The starting design is a nanobody that sits with its CDR2 loop against a helix and the neighboring loops of its target, a response regulatory domain-containing protein from Tessaracoccus. Every structure and binding outcome here is computed rather than measured.

Target sequence: MSPTVLVVEDDADVRSLIAFALGLDESWRVLTADSVAAALTVLESDGDVDIVLTDGQLGDGTSETVRAAAAPRPVVLLSAWADGPSANRVPETGYAVRIAKPFDPMTLSAALSSALAARSQHPDGE

Starting nanobody: QVQLVQSGGGLVQAGGSLRLSCAASVRLSSIILIGWYRQAPGKQRELVADIFRSGSTGYADSGKGRFTISRDNAKNTVYLQMNRLKPEDTAVYYCHAIWLDGGLQEAWGQGTQVTVSS

Predicted complex (target, then binder):
């Protein structure tokens, strides 16, 4: 049974690209949200979400609210790298992994699978 | 059917600059993502830079700070400006377009050789 990912991204083109890339060969059941509010609705529904992939900035808030609502599910952060000497100083507290833009669509599924596998080393009832 | 025609490239000395062009046969607003990839001999093709229809850009570490992707919607053309070129930048460069039409669709440009001599 394919795991379920919630993709949270306010840019329609980025959201669609990610959803199609992850849905290839039925590797993932893909749910999408275009906002923090939409993401919270999906997370509160009857559907099983195993992992969340979210952009850091959304039109109605940030990934921090999505991460809080998703817990204890792993959350993967999509972020743009800043140029310059401190590009990698963004805190990763609470995120399973950070994926820099530009991302290679063929690598997304492997990155999410690795993040999900690392979470199963620490099951919910630990 | 989207066709991508590349121009630019060639031989340049280290420290020099080149601008690659990728002209699309359709309006750029019909294309979700245009990226530049490169492939050096014996290496896998790697993503160098991309630009979404919205104008959002991304740069791989190998060219960050030296490469700039841009678009001219009136000319249906995407550019890769490459500055301070290094011998390690020697590769065939390809532009790539992605759009959605009932599924994920893609097209590749024909490739252009960039050779950077020391």
């Amino acid at each position: 049974m394919s795991p379920t990912v919630l993709v949270v991204e306010d840019d329609a083109d980025v959201r669609s690209l990610i959803a199609f890339a992850l849905g290839l060969d039925e590797s993932w059941r893909v749910l999408t949200a275009d906002s923090v509010a939409a993401a919270l609705t999906v997370l509160e529904s009857d559907g099983d979400v195993d992992i969340v992939l979210t952009d850091g900035q959304l039109g109605d808030g940030t990934s921090e609210t999505v991460r809080a609502a998703a817990a204890p599910r792993p959350v993967v952060l999509l972020s743009a790298w800043a140029d310059g000497p401190s590009a990698n100083r963004v805190p990763e507290t609470g995120y399973a992994v950070r994926i820099a833009k530009p991302f290679d669509p063929m690598t997304l599924s492997a990155a999410l699978s690795s993040a999900l596998a690392a979470r199963s080393q620490h099951p919910d009832g630990e | 059917q989207v066709q991508l025609v590349q121009s630019g490239g060639g031989l340049v000395q280290a420290g020099g600059s080149l601008r690659l062009s990728c002209a699309a046969s359709v309006r750029l607003s019909s294309i979700i993502l245009i990226g530049w990839y490169r492939q050096a001999p014996g290496k896998q093709r790697e993503l160098v830079a991309d630009i979404f229809r919205s104008g959002s850009t991304g740069y791989a570490d190998s060219g960050k700070g030296r490469f700039t992707i841009s678009r001219d919607n009136a000319k249906n053309t995407v550019y890769l400006q490459m500055n301070r070129l290094k011998p390690e930048d020697t590769a065939v460069y390809y532009c790539h377009a992605i759009w959605l039409d009932g599924g994920l669709q893609e097209a590749w440009g024909q490739g252009t050789q960039v050779t950077v001599s020391s």

Residues are numbered straight along each chain, not by an antibody scheme. In CDR2, the binder's R53 forms a salt bridge with target D13, S54 hydrogen-bonds to D11, F52 lies against V14 and L17, and D50 meets P102. The binder's I32 in CDR1 touches D13, and its L100 in CDR3 touches F20. From the framework, L47 reaches target P102, and K64 rests on W81 and D83.

Each mutant is compared with the reference, the best design so far. Swaps always name binder residues.

The first mutant combines S56T and I98Y. S56 has no steady contact, and I98 only grazes target L17. The pair ranks far higher and becomes the reference. T56 hydrogen-bonds to target D11, while Y98 spreads over L17, D104, P105 and M106 and hydrogen-bonds to D104. The binder's S54 also gains a backbone hydrogen bond with D13. Tyrosine plausibly suits a greasy patch with an acidic edge, though either swap could drive the gain.

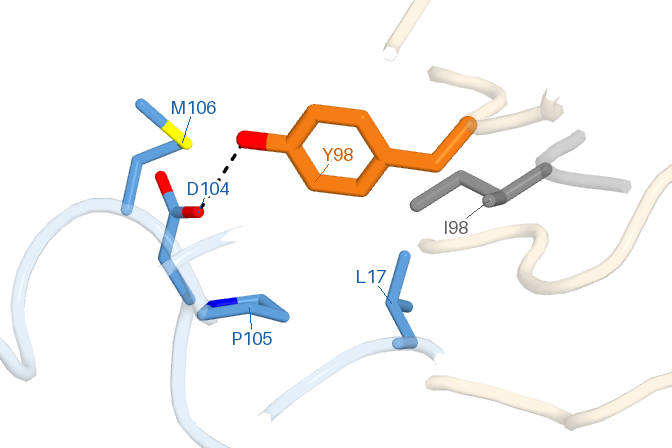
I98Y beside target L17, D104, P105 and M106, with the old side chain gray, the new one orange and target residues blue. In every panel, a dashed line is a polar contact in that particular model; only those that persist from model to model count as bonds in the text.

R53K alters the arginine that leans on target D13 and pairs with its charge. The ranking is about the same, so the reference stays. Lysine keeps the salt bridge, which suggests that either positive side chain will do. Elsewhere, gains and losses may cancel: the binder's Y37 picks up a hydrogen bond to target D104, for instance, while S54 loses its bond to D11.

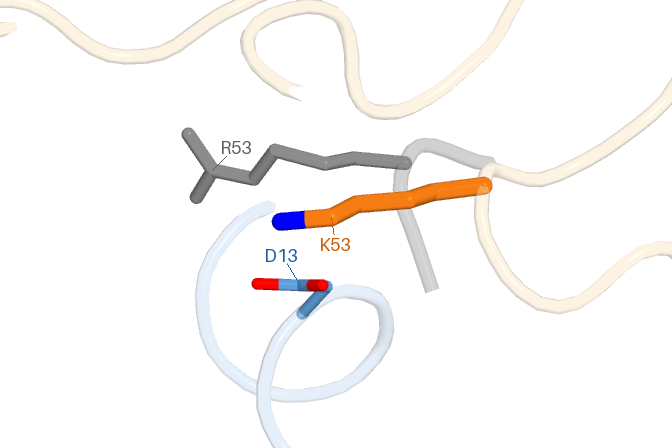
R53K with target D13.

Next come I32Y, L33V, S54H and G58W. I32 contacts target D13 and L17, L33 contacts L17 and P105, S54 bonds to D11 and D13, and G58 brushes P102. The set is predicted to be severely damaging, and no reliable binding arrangement emerges. Three new rings may crowd the interface, but no single swap can be blamed.

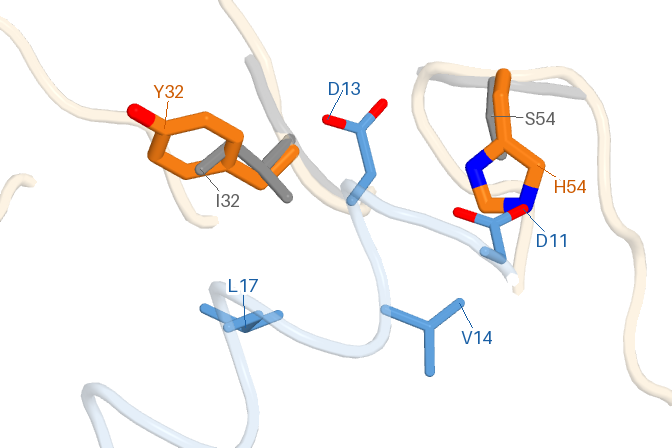
I32Y and S54H laid onto the reference pose, with target D11, D13, V14 and L17.

Another mutant pairs I32Y and L33I, both over target L17, with D50I and G58I, where the old residues only skim P102 and, for D50, F103. It ranks far lower, and the model cannot place it with confidence. Added bulk is a possible cause, though without contacts that remains a guess.

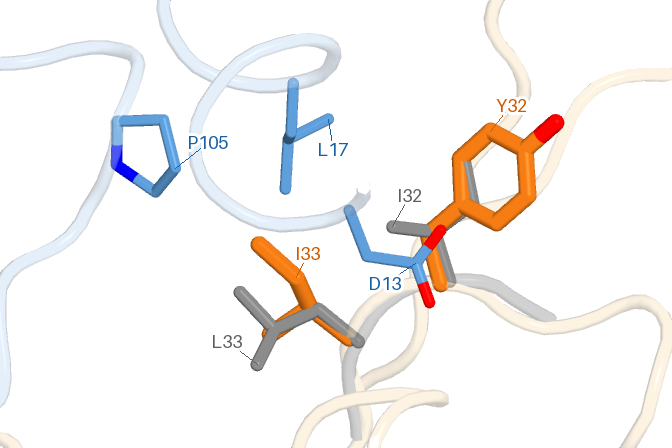
L33I and I32Y overlaid on the reference pose, near target D13, L17 and P105.

G58R is tried alone, replacing the glycine that brushes target P102. It is predicted to diminish binding sharply, leaving no dependable pose. A long, positive side chain may fit poorly so close to the target's own positive K101.

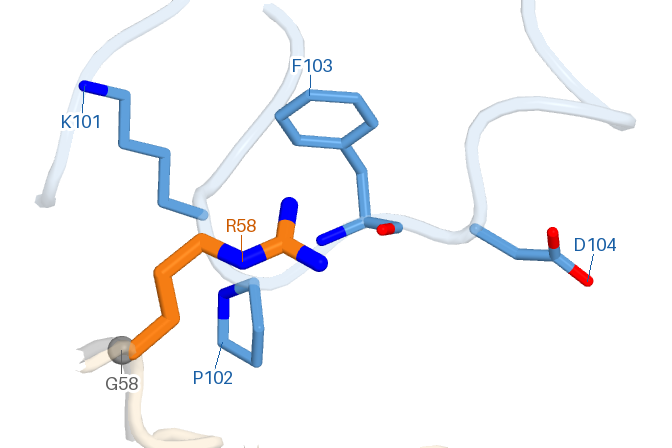
G58R laid onto the reference pose, with target K101, P102, F103 and D104.

F52Y adds a hydroxyl to the ring resting on target D13, V14 and L17. This swap is predicted to be advantageous and joins the reference. Tyrosine keeps D13 and V14, slips off L17 and shows no new hydrogen bond, so the contacts do not explain the improvement.

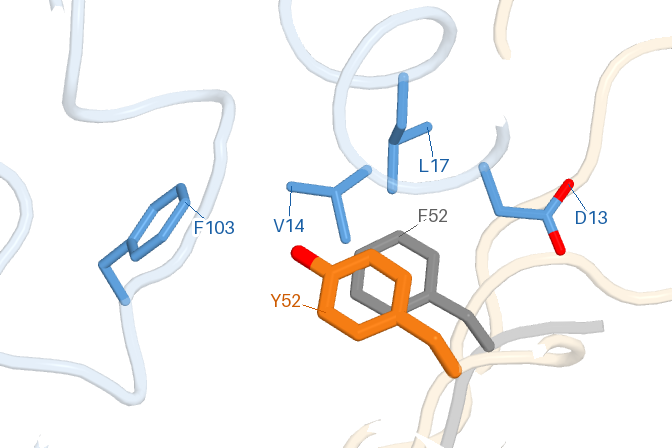
F52Y among target D13, V14, L17 and F103.

I32R, D50A, T56N and L100M arrive together. I32 sits on target D13 and L17, D50 skims P102 and F103, T56 bonds to D11, and L100 meets F20. The mutant ranks far below the reference and has no trustworthy pose. Putting a charge beside L17 or disturbing the D11 bond could each be costly.

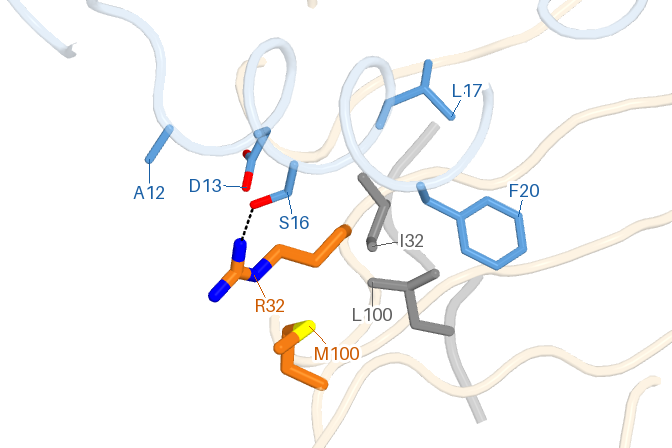
I32R and L100M with target A12, D13, S16, L17 and F20.

The next set is D50G, Y52R, G58L and Y98L. D50 and G58 lie lightly against target P102, Y52 covers D13 and V14, and Y98 spans L17 and D104 through M106. Predicted binding falls steeply, with no convincing placement. Losing both tyrosine rings, along with the hydroxyl that bonds to D104, is a plausible reason.

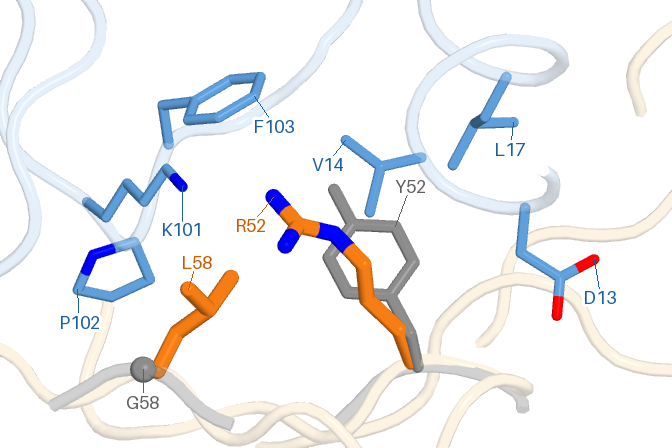
Y52R and G58L overlaid on the reference pose, with target D13, V14, L17, K101, P102 and F103.

L33F enlarges the leucine touching target L17 and P105, while Y52F restores phenylalanine over D13 and V14. Together they rank far lower. F52 regains L17, but F33 touches only L17. The binder's Y98 stops packing against target D104, and its L104 loses target M106. Undoing the tyrosine probably costs something, and a ring at 33 may also nudge CDR3 out of place.

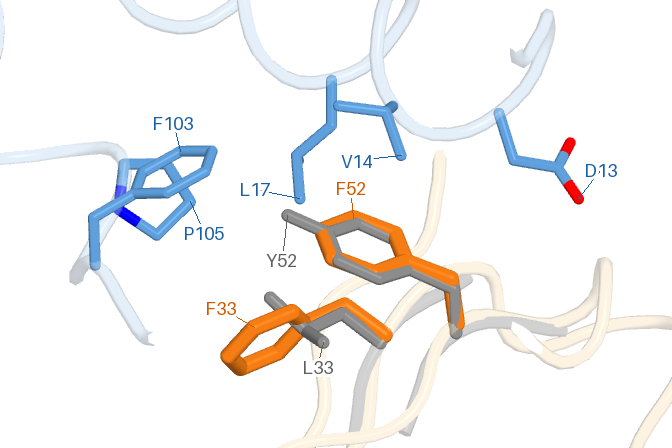
Y52F and L33F beside target D13, V14, L17, F103 and P105.

Now I32V, L33N, G58N and Q105N are combined. I32 and L33 share target L17 and reach D13 and P105 respectively, G58 grazes P102, and binder Q105 has no steady partner. The combination is predicted to boost binding, and all four swaps carry forward. V32 keeps D13 and L17, N33 keeps only L17, N58 settles against K101 and P102, and N105 stays unengaged. The binder's Y52 gains L17 and L100 gains S16, while Y98 loses its packing on D104 but holds the hydrogen bond. Smaller CDR1 side chains may let the helix sit closer, and asparagine may fill space at 58, but neither effect is isolated.

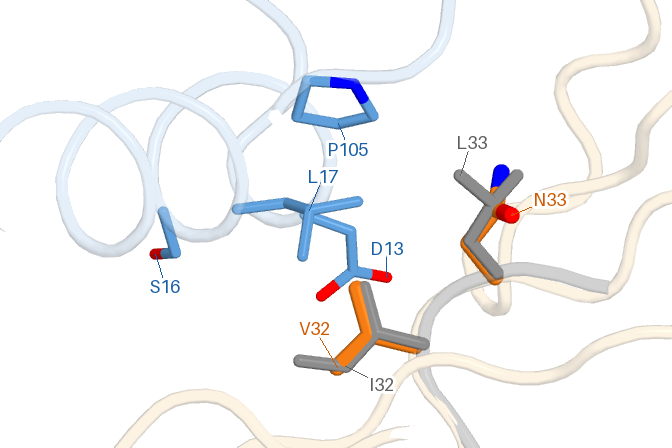
I32V and L33N with target D13, S16, L17 and P105.

Y52H, R53K, T56W and L100M follow. Y52 covers target D13, V14 and L17, R53 pairs with D13, T56 bonds to D11, and L100 lies on S16 and F20. This mutant is predicted to be highly damaging and finds no assured pose. Since R53K was tolerated alone, suspicion falls on the others, including a bulky tryptophan replacing the small hydroxyl group at D11.

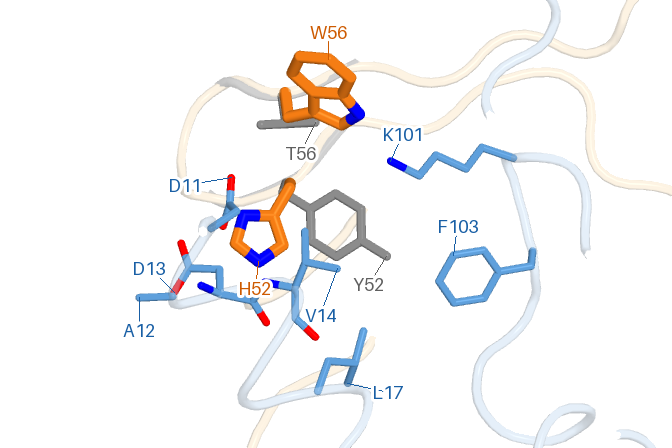
T56W and Y52H laid onto the reference pose, with target D11, A12, D13, V14, L17, K101 and F103.

Another set is Y52K, Y59E, Y98H and L104S. Y52 and Y98 both touch target L17, Y59 grazes K101 and P102, and binder L104 nestles against A21, L24 and M106. The mutant ranks far lower and docks differently. K52 forms salt bridges with target E9, D10 and D55, H98 moves to K101 and P102, S104 moves to P102 and F103, and E59 has no steady contact. The new charge pairs apparently cannot make up for the lost hydrophobic packing.

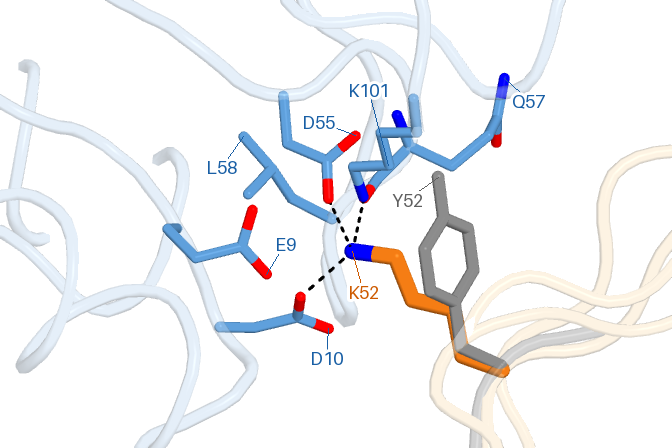
Y52K with the old binder laid onto the new pose, near target E9, D10, D55, Q57, L58 and K101.

N33V, R53H, N58V and Y98W change the residues that meet target L17, D13, the K101–P102 pair and the patch around D104, respectively. The result is a large drop in ranking. V58 keeps its neighbors, but V33 loses L17, and H53 trades the salt bridge for a hydrogen bond. W98 still covers L17, P105 and M106 without bonding to D104, and the binder's Y52 lets go of D13 and L17. Weaker pairing with the two aspartates may be part of the cost.

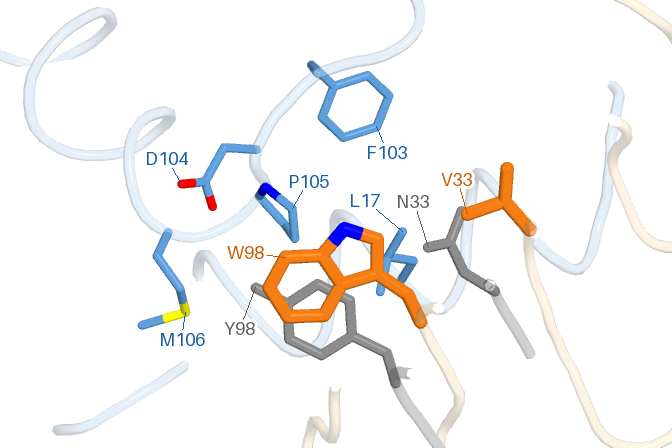
Y98W and N33V beside target L17, F103, D104, P105 and M106.

L104R, on its own, replaces the binder leucine tucked against target A21, L24 and M106. It is predicted to diminish binding greatly. The arginine finds no steady partner, the pose shifts, and the binder's V32 loses L17. This nonpolar patch likely offers a charged side chain nothing in return for leaving water.

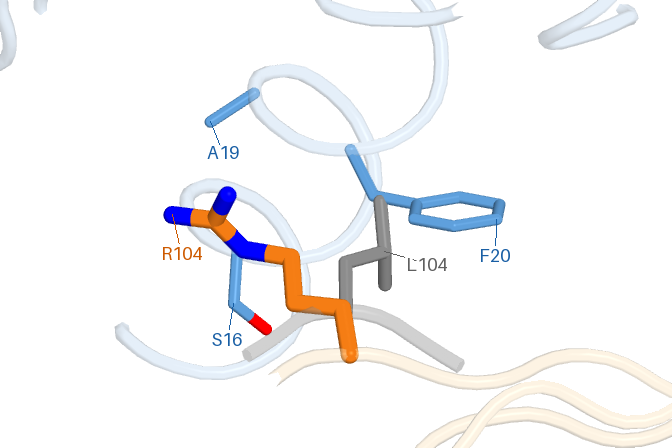
L104R with the old binder laid onto the new pose, near target S16, A19 and F20.

V32H, Y52M, N58M and Y98M are tried together. V32 and Y52 share target D13 and L17, N58 meets K101 and P102, and Y98 bonds to D104 amid nonpolar neighbors. The mutant ranks far lower, with no credible pose. Flexible methionines may be poor substitutes for flat tyrosine rings, though the individual effects cannot be separated.

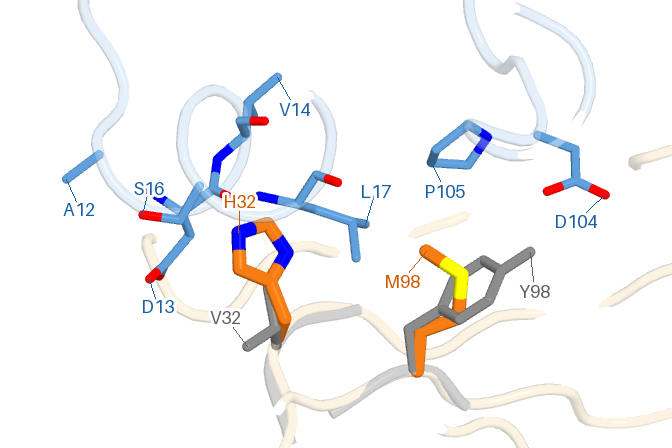
Y98M and V32H overlaid on the reference pose, with target A12, D13, V14, S16, L17, D104 and P105.

The best design overall carries I32V, L33N, F52Y, S56T, G58N, I98Y and Q105N. It ranks far higher than the start, and its interface is predicted with confidence.

Final nanobody: QVQLVQSGGGLVQAGGSLRLSCAASVRLSSIVNIGWYRQAPGKQRELVADIYRSGTTNYADSGKGRFTISRDNAKNTVYLQMNRLKPEDTAVYYCHAYWLDGGLNEAWGQGTQVTVSS

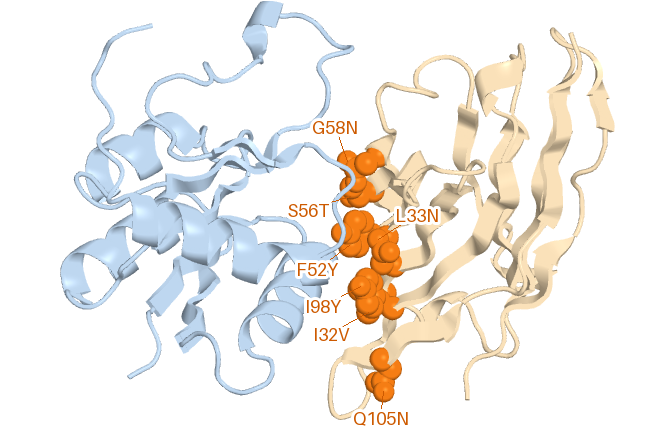
The whole final complex, with the target pale blue, the binder pale orange and side chains that differ from the start as orange spheres.

For this target, the predictions favor a binder that covers the nonpolar surface around L17 while pairing with the aspartates at its edges. On the binder, that means tyrosine at 52 over target D13, V14 and L17, and tyrosine at 98 across L17, P105 and M106, bonded to D104. They favor a positive side chain at 53 for D13, small hydroxyl-bearing residues at 54 and 56 for D11, and leucines at 100 and 104 for F20 and the A21, L24 and M106 patch. Compact residues appear to suit 32 and 33, as does asparagine at 58, though the evidence there comes from combined swaps.

The clearest things to avoid are arginine at binder positions 58 and 104, each predicted to be very damaging alone. Large side chains at 32, 33 or 58 and the loss of either interface tyrosine also look unfavorable, although those changes were mostly tested alongside others.